Editing a minibinder against a bacterial FPG-type domain-containing protein

Target sequence, possibly a single domain of the protein: MIADRVALQAMDPGGVDVSTTDLAAFSERLLRENHTLKRQLTDPRLFSGIGNACSDEILHRARLSPILLSKAMQPAQVAQLFGAARAVLAEWTERLRNEAGDWPGKVTAFHPQMAAHGRYGQPCPVCGTPVQRIVHADNETNYCARCQTGGKLLADRALSRLLKASWPKNVDELG

Starting binder, 64 residues: DELLQAFQLFVFLYDTDIEKKGIKISDKFIKKLVKLFKKSPKVFKLFKDFLKENDPEIYKKFFQ

Predicted starting complex, target first:
């Protein structure tokens, strides 16, 4: 009995299910290490079932920057993120349930009800400004600057601009 | 605060390109970051704390 539970837990990445947990457990997982909110939300060892698309939607709903560091958050911001995560996940669950029952044909990565994900260059449904992106290795993170970053663009290579030098284009330039 | 945003973008890059892809950060690049972030004591502390927790080999090389 106990050994079987330990073995099952060892196969599980350990992420909590935000739809069934409480704020205290959510906060402990979010604040366990100091990384960007985008990284924390998408880490399956912290939260189960939140991928790249869902994390964009959660951060937009919460009006929080994807690069805000978890340990810089105020308690009110943590509660804000928790509420957004539960709302988005509940809406996605309800959409999938309705699609299975009523209309099974439109299952795409881009959904008309998306606010941010997959909408680079398109108007934010809240404020109308064009959705932005941060490009990273295998993917991108979509966000609304007005809603989430105080109007600041988080353009790729912003770090190179501050260093007043070209960003390294490959690993050989990093060293 | 441009320096804070630059540090946040470095953390984002570290998490996505360096950690996940195994890309090594050169000593030359770290030296540039040290020079940049020293302009703000607040950001410099965040940078050292991040390296201490996430890349202790670099932390030891540059800060011990």
């Amino acid at each position: 009995m106990i050994a079987d539970r330990v073995a099952l837990q060892a196969m599980d990445p350990g992420g909590v299910d935000v739809s069934t947990t409480d704020l205290a457990a959510f906060s402990e997982r979010l604040l366990r290490e100091n990384h960007t909110l985008k990284r924390q939300l998408t880490d399956p060892r912290l939260f189960s079932g939140i991928g790249n698309a869902c994390s964009d939607e959660i951060l937009h709903r919460a009006r929080l920057s994807p690069i805000l560091l978890s340990k810089a958050m105020q308690p009110a911001q943590v509660a804000q993120l928790f509420g957004a995560a539960r709302a988005v996940l509940a809406e996605w669950t309800e959409r999938l349930r309705n699609e299975a029952g009523d209309w099974p044909g439109k299952v795409t990565a881009f959904h008309p009800q998306m606010a941010a994900h997959g909408r680079y260059g398109q108007p934010c449904p809240v404020c109308g400004t064009p959705v932005q992106r941060i490009v990273h290795a295998d993917n991108e993170t979509n966000y609304c600057a007005r809603c989430q970053t105080g109007g600041k663009l988080l353009a790729d290579r912003a770090l190179s601009r501050l260093l007043k030098a070209s960003w390294p284009k490959n690993v050989d330039e990093l060293g | 605060d441009e320096l804070l945003q630059a540090f946040q973008l470095f953390v984002f890059l570290y998490d996505t390109d360096i950690e996940k892809k195994g890309i090594k950060i050169s000593d030359k690049f770290i030296k540039k970051l040290v020079k940049l972030f020293k302009k703000s004591p607040k950001v410099f502390k965040l940078f050292k704390d991040f390296l201490k927790e996430n890349d202790p080999e670099i932390y030891k090389k540059f800060f011990q």

The site combined a polar stretch of the target (H35, T36, K38, R39), nonpolar loop residues (I67, L69), a strand and turn from I134 to D138, and a greasy patch around L162, L163 and W167. The binder's first helix made most of the starting contacts, with help from its second and third. All structures and binding outcomes here came from computation rather than experiment. Each trial was made on the best design so far, called the incumbent.

Trial 1 was F50->E. The binder's F50, in helix 3, had rested against the target's H35. In this variant, the predicted interaction with the target was weakened. No reliable pose emerged, so the glutamate's contacts could not be read. A flexible, charged side chain was probably a poor substitute for a ring lying against histidine.

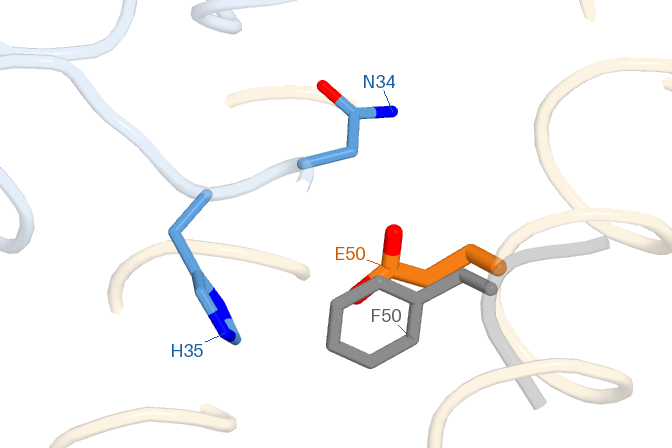
F50->E near the target's N34 and H35, with the old side chain in gray, the new one in orange and target residues in blue. Here and below, any dashes link polar atoms that lie close in one sampled model; some don't hold up in repeat predictions, and the text doesn't count them.

Trial 2 was D15->N. In helix 1, D15 had hydrogen-bonded to the target's H35 and lain against R39. With the incumbent as the baseline, the edit lowered predicted affinity, and the binder's placement became uncertain. Asparagine keeps the size of aspartate but drops its charge, which suggested that a negative group mattered beside the histidine and arginine.

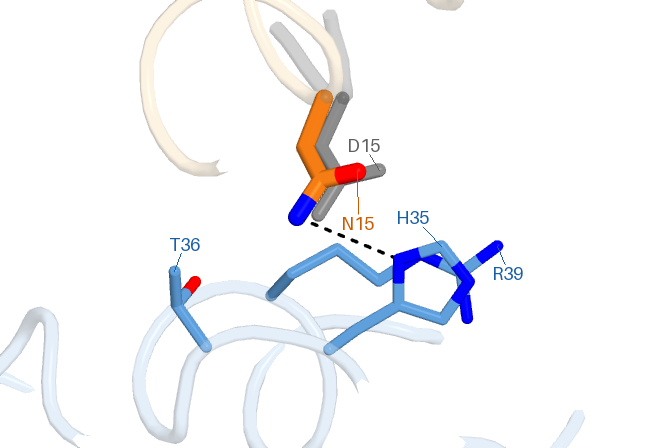
D15->N with the target's H35, T36 and R39.

Trial 3 was E19->Y, replacing a helix 1 glutamate that formed a salt bridge with the target's R39. The computed verdict for binding was essentially no change. The tyrosine found no lasting partner, so this bridge appeared dispensable, as exposed ion pairs competing with water often are.

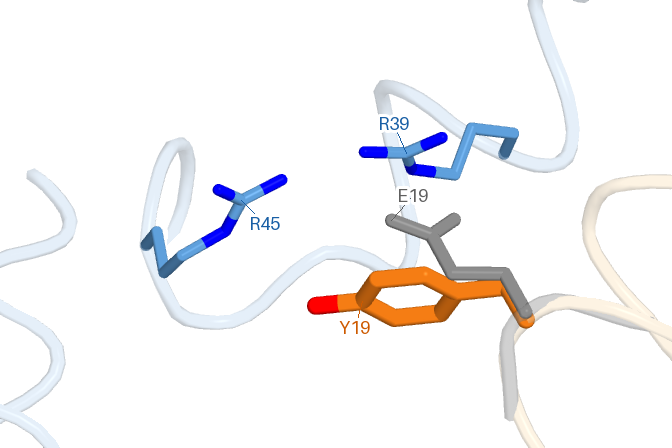
E19->Y with the target's R39 and R45.

Trial 4 was F10->Q/F29->H. The binder's F10 had only grazed the target's L159, while F29, in helix 2, had lain against L163 and W167. The modelled interaction was greatly weakened, and no dependable pose remained. More polar side chains may have spoiled the greasy contact or the binder's own core, but the two edits could not be separated.

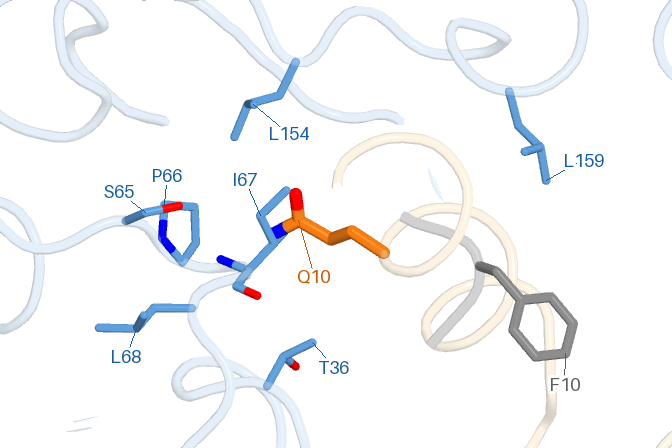
F10->Q, from the variant laid onto the earlier pose, near the target's I67, L68, L154 and L159.

Trial 5 was N54->S. In helix 3, N54 had hydrogen-bonded to the target's H35. The edit kept predicted affinity near baseline. The shorter serine hardly reached H35, implying that this bond contributed little.

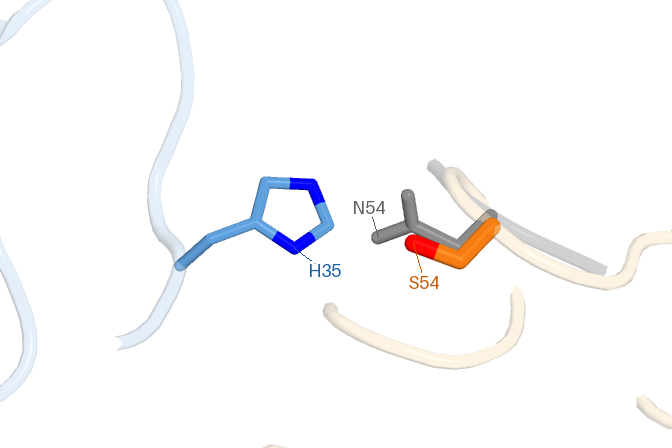
N54->S with the target's H35.

Trial 6 was T16->F. The helix 1 threonine had touched the target's H136. The computed verdict was a large improvement. Phenylalanine kept that contact and extended to K38 and R39, while the binder's E19 lost its bridge to R39. The ring probably filled space that threonine could not, lying against the histidine and the long hydrocarbon stems of lysine and arginine. This variant became the incumbent.

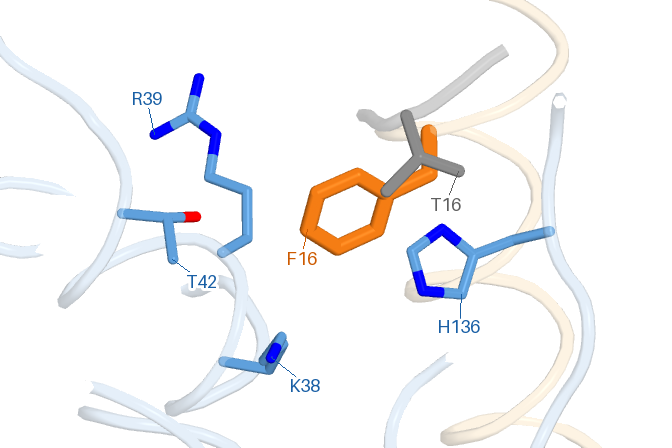
T16->F among the target's K38, R39, T42 and H136.

Trial 7 was F16->T/K31->R. F16 had spanned the target's K38, R39 and H136, while K31, in helix 2, had no stable contact. The predicted interaction was sharply weakened. Threonine reached only H136, R31 stayed out of the interface, and the binder's F12 and D17 lost touch with T141 and H136 respectively. Since trial 6 had isolated position 16, removal of the ring was the likely cause.

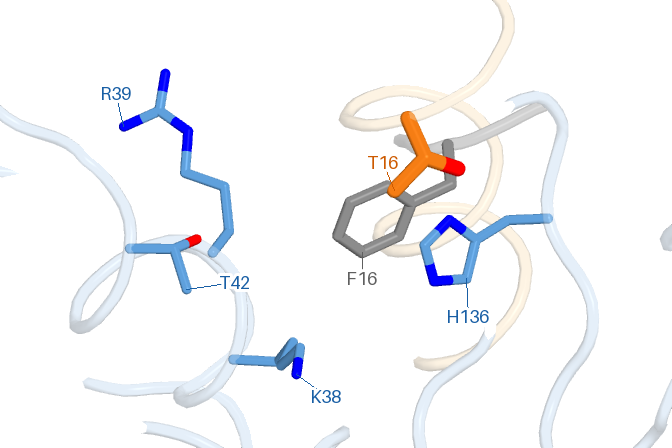
F16->T among the target's K38, R39, T42 and H136.

Trial 8 was K21->R, at a helix 1 lysine that leaned on the target's A137. Relative to the incumbent, expected affinity stayed about level. Arginine made the same contact, so either long, positive side chain seemed to serve.

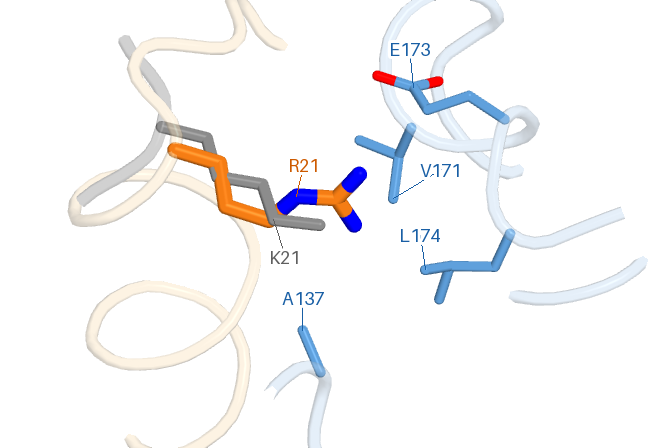
K21->R near the target's A137, E173 and L174.

Trial 9 was L13->Y. In helix 1, L13 had packed against the target's W167. The modelled verdict was no appreciable change. Tyrosine instead met I134, H136 and D156, and the binder's L9 and L33 picked up I67 and L163, while F12 lost T141. Gains and losses may have roughly cancelled, and the incumbent kept its leucine.

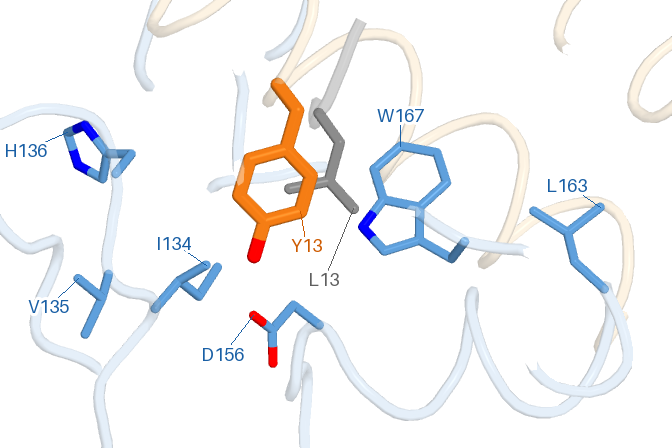
L13->Y among the target's I134, H136, D156 and W167.

Trial 10 was E53->H. The binder's E53, in helix 3, had sat close to the like charge of the target's E33. In this variant, the predicted interaction was preserved. Histidine only brushed E33, and the binder's F50 slipped off H35. Either the repulsion had been mild or its relief was offset by that lost contact.

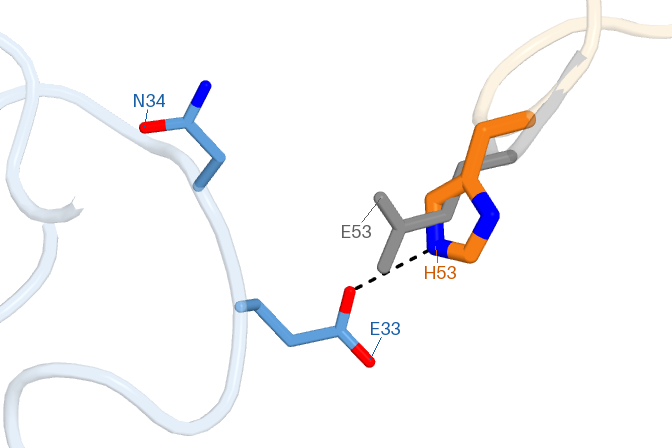
E53->H with the target's E33 and N34.

Trial 11 was F12->W. From helix 1, F12 had nestled among the target's T36, K38, I67, I134, H136 and T141. The edit lowered predicted affinity by a wide margin. Tryptophan kept all those neighbours and added P66, so lost contacts did not explain the result. The pocket was plausibly already full, leaving the larger ring crowded.

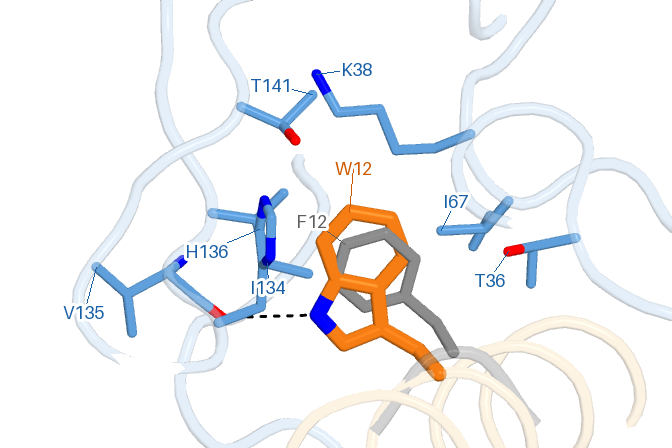
F12->W among the target's T36, K38, I67, I134, H136 and T141.

Trial 12 was D1->W/N54->S. The binder's first residue had been in faint contact with the target's K152, and N54 had bonded to H35. The computed verdict was impairment. Tryptophan found no steady partner, and serine again only skimmed H35. N54->S had been neutral alone, which cast suspicion on losing the acid near K152, although that earlier test used a different incumbent.

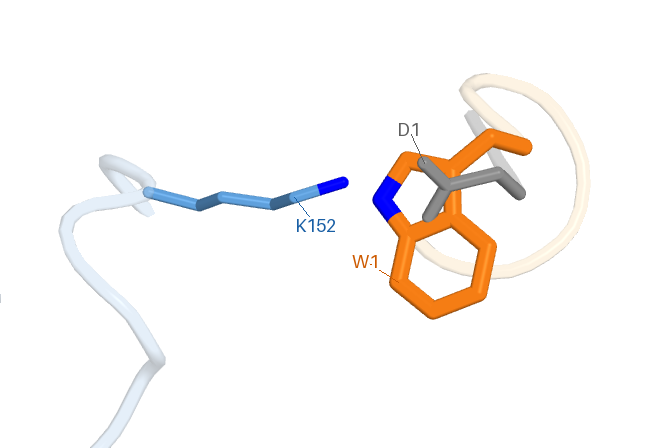
D1->W with the target's K152.

Trial 13 was F10->K/L13->A. F10 had no consistent target contact in the incumbent, and L13 had rested on W167. The predicted interaction was severely weakened, with no trustworthy pose. Alanine may have left a gap beside W167, or lysine may have disturbed nonpolar packing around helix 1. Neither was tested alone.

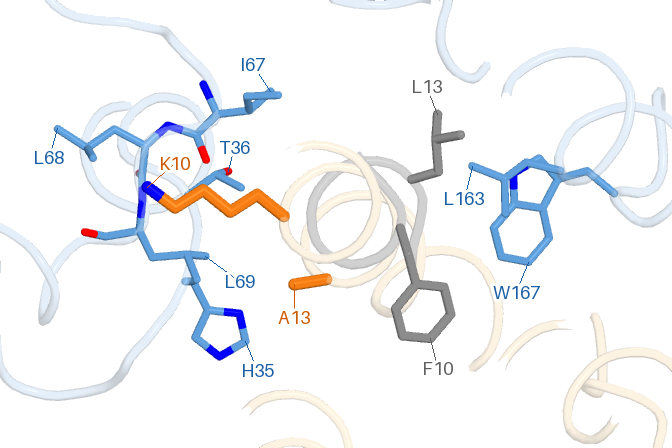
F10->K/L13->A, laid onto the earlier pose, near the target's I67, L69, L163 and W167.

Trial 14 was V11->A/L51->I. In helix 1, V11 had pressed against the target's T36 and L69, while L51, in helix 3, had no regular target contact. Against the incumbent, the pair raised predicted affinity. Alanine touched T36 and L69 only lightly, I51 stayed off the target, and F12 lost T141, so the contacts offered no clear explanation. Alanine favors helices and might have eased the fit, or isoleucine might have adjusted the binder's core. Both edits were carried forward in the new incumbent.

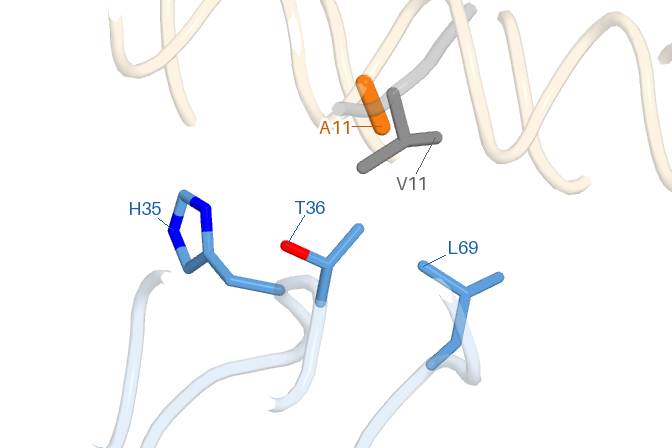
V11->A with the target's H35, T36 and L69.

Trial 15 was L13->Y/F50->Y. L13 had lain against the target's W167, and F50 against H35. The modelled verdict was impairment. Y13 kept W167 and hydrogen-bonded to the backbone of D156, while Y50 moved to L69. The binder's D15 gained bonds to T36, but K21 lost its packing on D138. The new hydrogen bonds apparently did not make up for the rearrangement, though this trial could not apportion the cost.

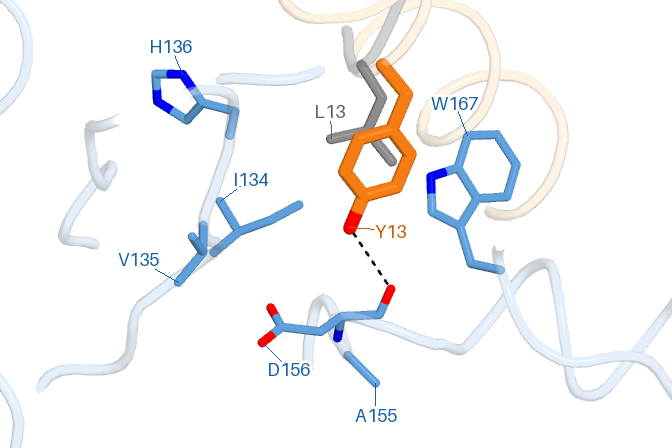
L13->Y near the target's I134, H136, D156 and W167.

Trial 16 was L13->Y alone, again replacing the leucine that touched the target's W167. In this variant, the predicted interaction was weakened. Tyrosine contacted H136, L163 and W167, and the binder's L9 and I18 gained contacts too, so the contacts left the decline unexplained. The same edit had been neutral before V11->A/L51->I, suggesting that room for the larger, more polar side chain depended on the rest of the binder.

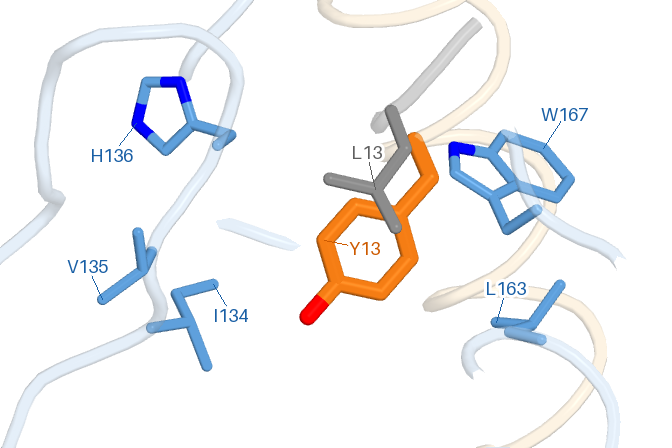
L13->Y among the target's H136, L163 and W167.

Trial 17 was L13->Y/F63->L. L13 had packed on the target's W167, while F63, in helix 4, had no persistent target contact. With the incumbent as the baseline, the pair lowered predicted affinity. The pose shifted, Y13 touched I134 instead of W167, L63 stayed away from the target, and F50 left H35. Tyrosine alone had already been unfavorable on this incumbent, so F63->L was not needed to explain the decline.

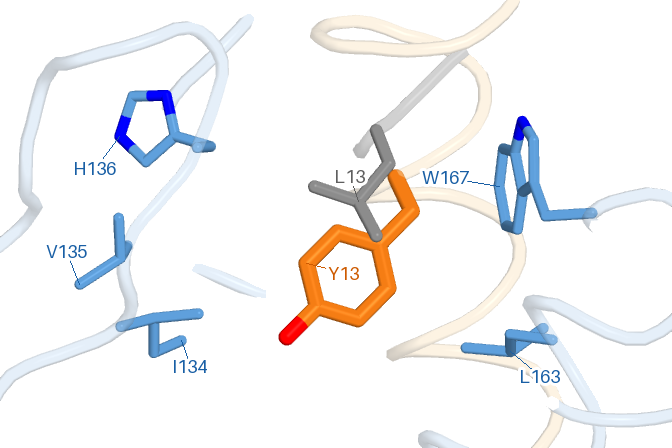
L13->Y near the target's I134, H136 and W167.

The best design overall came from trial 14 and carried V11->A/T16->F/L51->I. It was predicted to bind far better than the start, with a confidently modelled interface.

Final sequence: DELLQAFQLFAFLYDFDIEKKGIKISDKFIKKLVKLFKKSPKVFKLFKDFIKENDPEIYKKFFQ

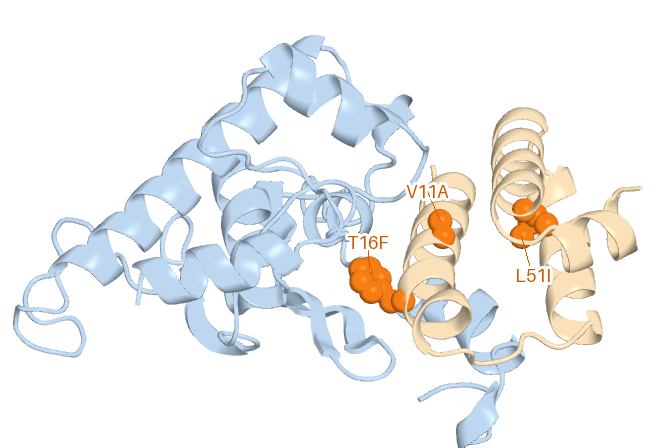
The final complex, with the target in pale blue, the binder in pale orange and the side chains that differ from the start as orange spheres.

For this target, the predictions favored a first helix carrying phenylalanine at 16, against the target's K38, R39 and H136, and phenylalanine at 12, in the pocket lined by T36, I67 and I134. They favored aspartate at 15 beside H35 and R39, and phenylalanine at 50 against H35. Nonpolar L13, F10 and F29 faced W167 in the final model, although the evidence for F10 and F29 came only from paired edits, as did the preference for A11 with I51. Binder positions 19, 21, 53 and 54 tolerated the single edits tried. The predictions argued against threonine at 16, tryptophan at 12, asparagine at 15, glutamate at 50 and, in the final background, tyrosine at 13. Overall, they favored nonpolar side chains sized to the available space, and extra contacts alone did not guarantee a better design.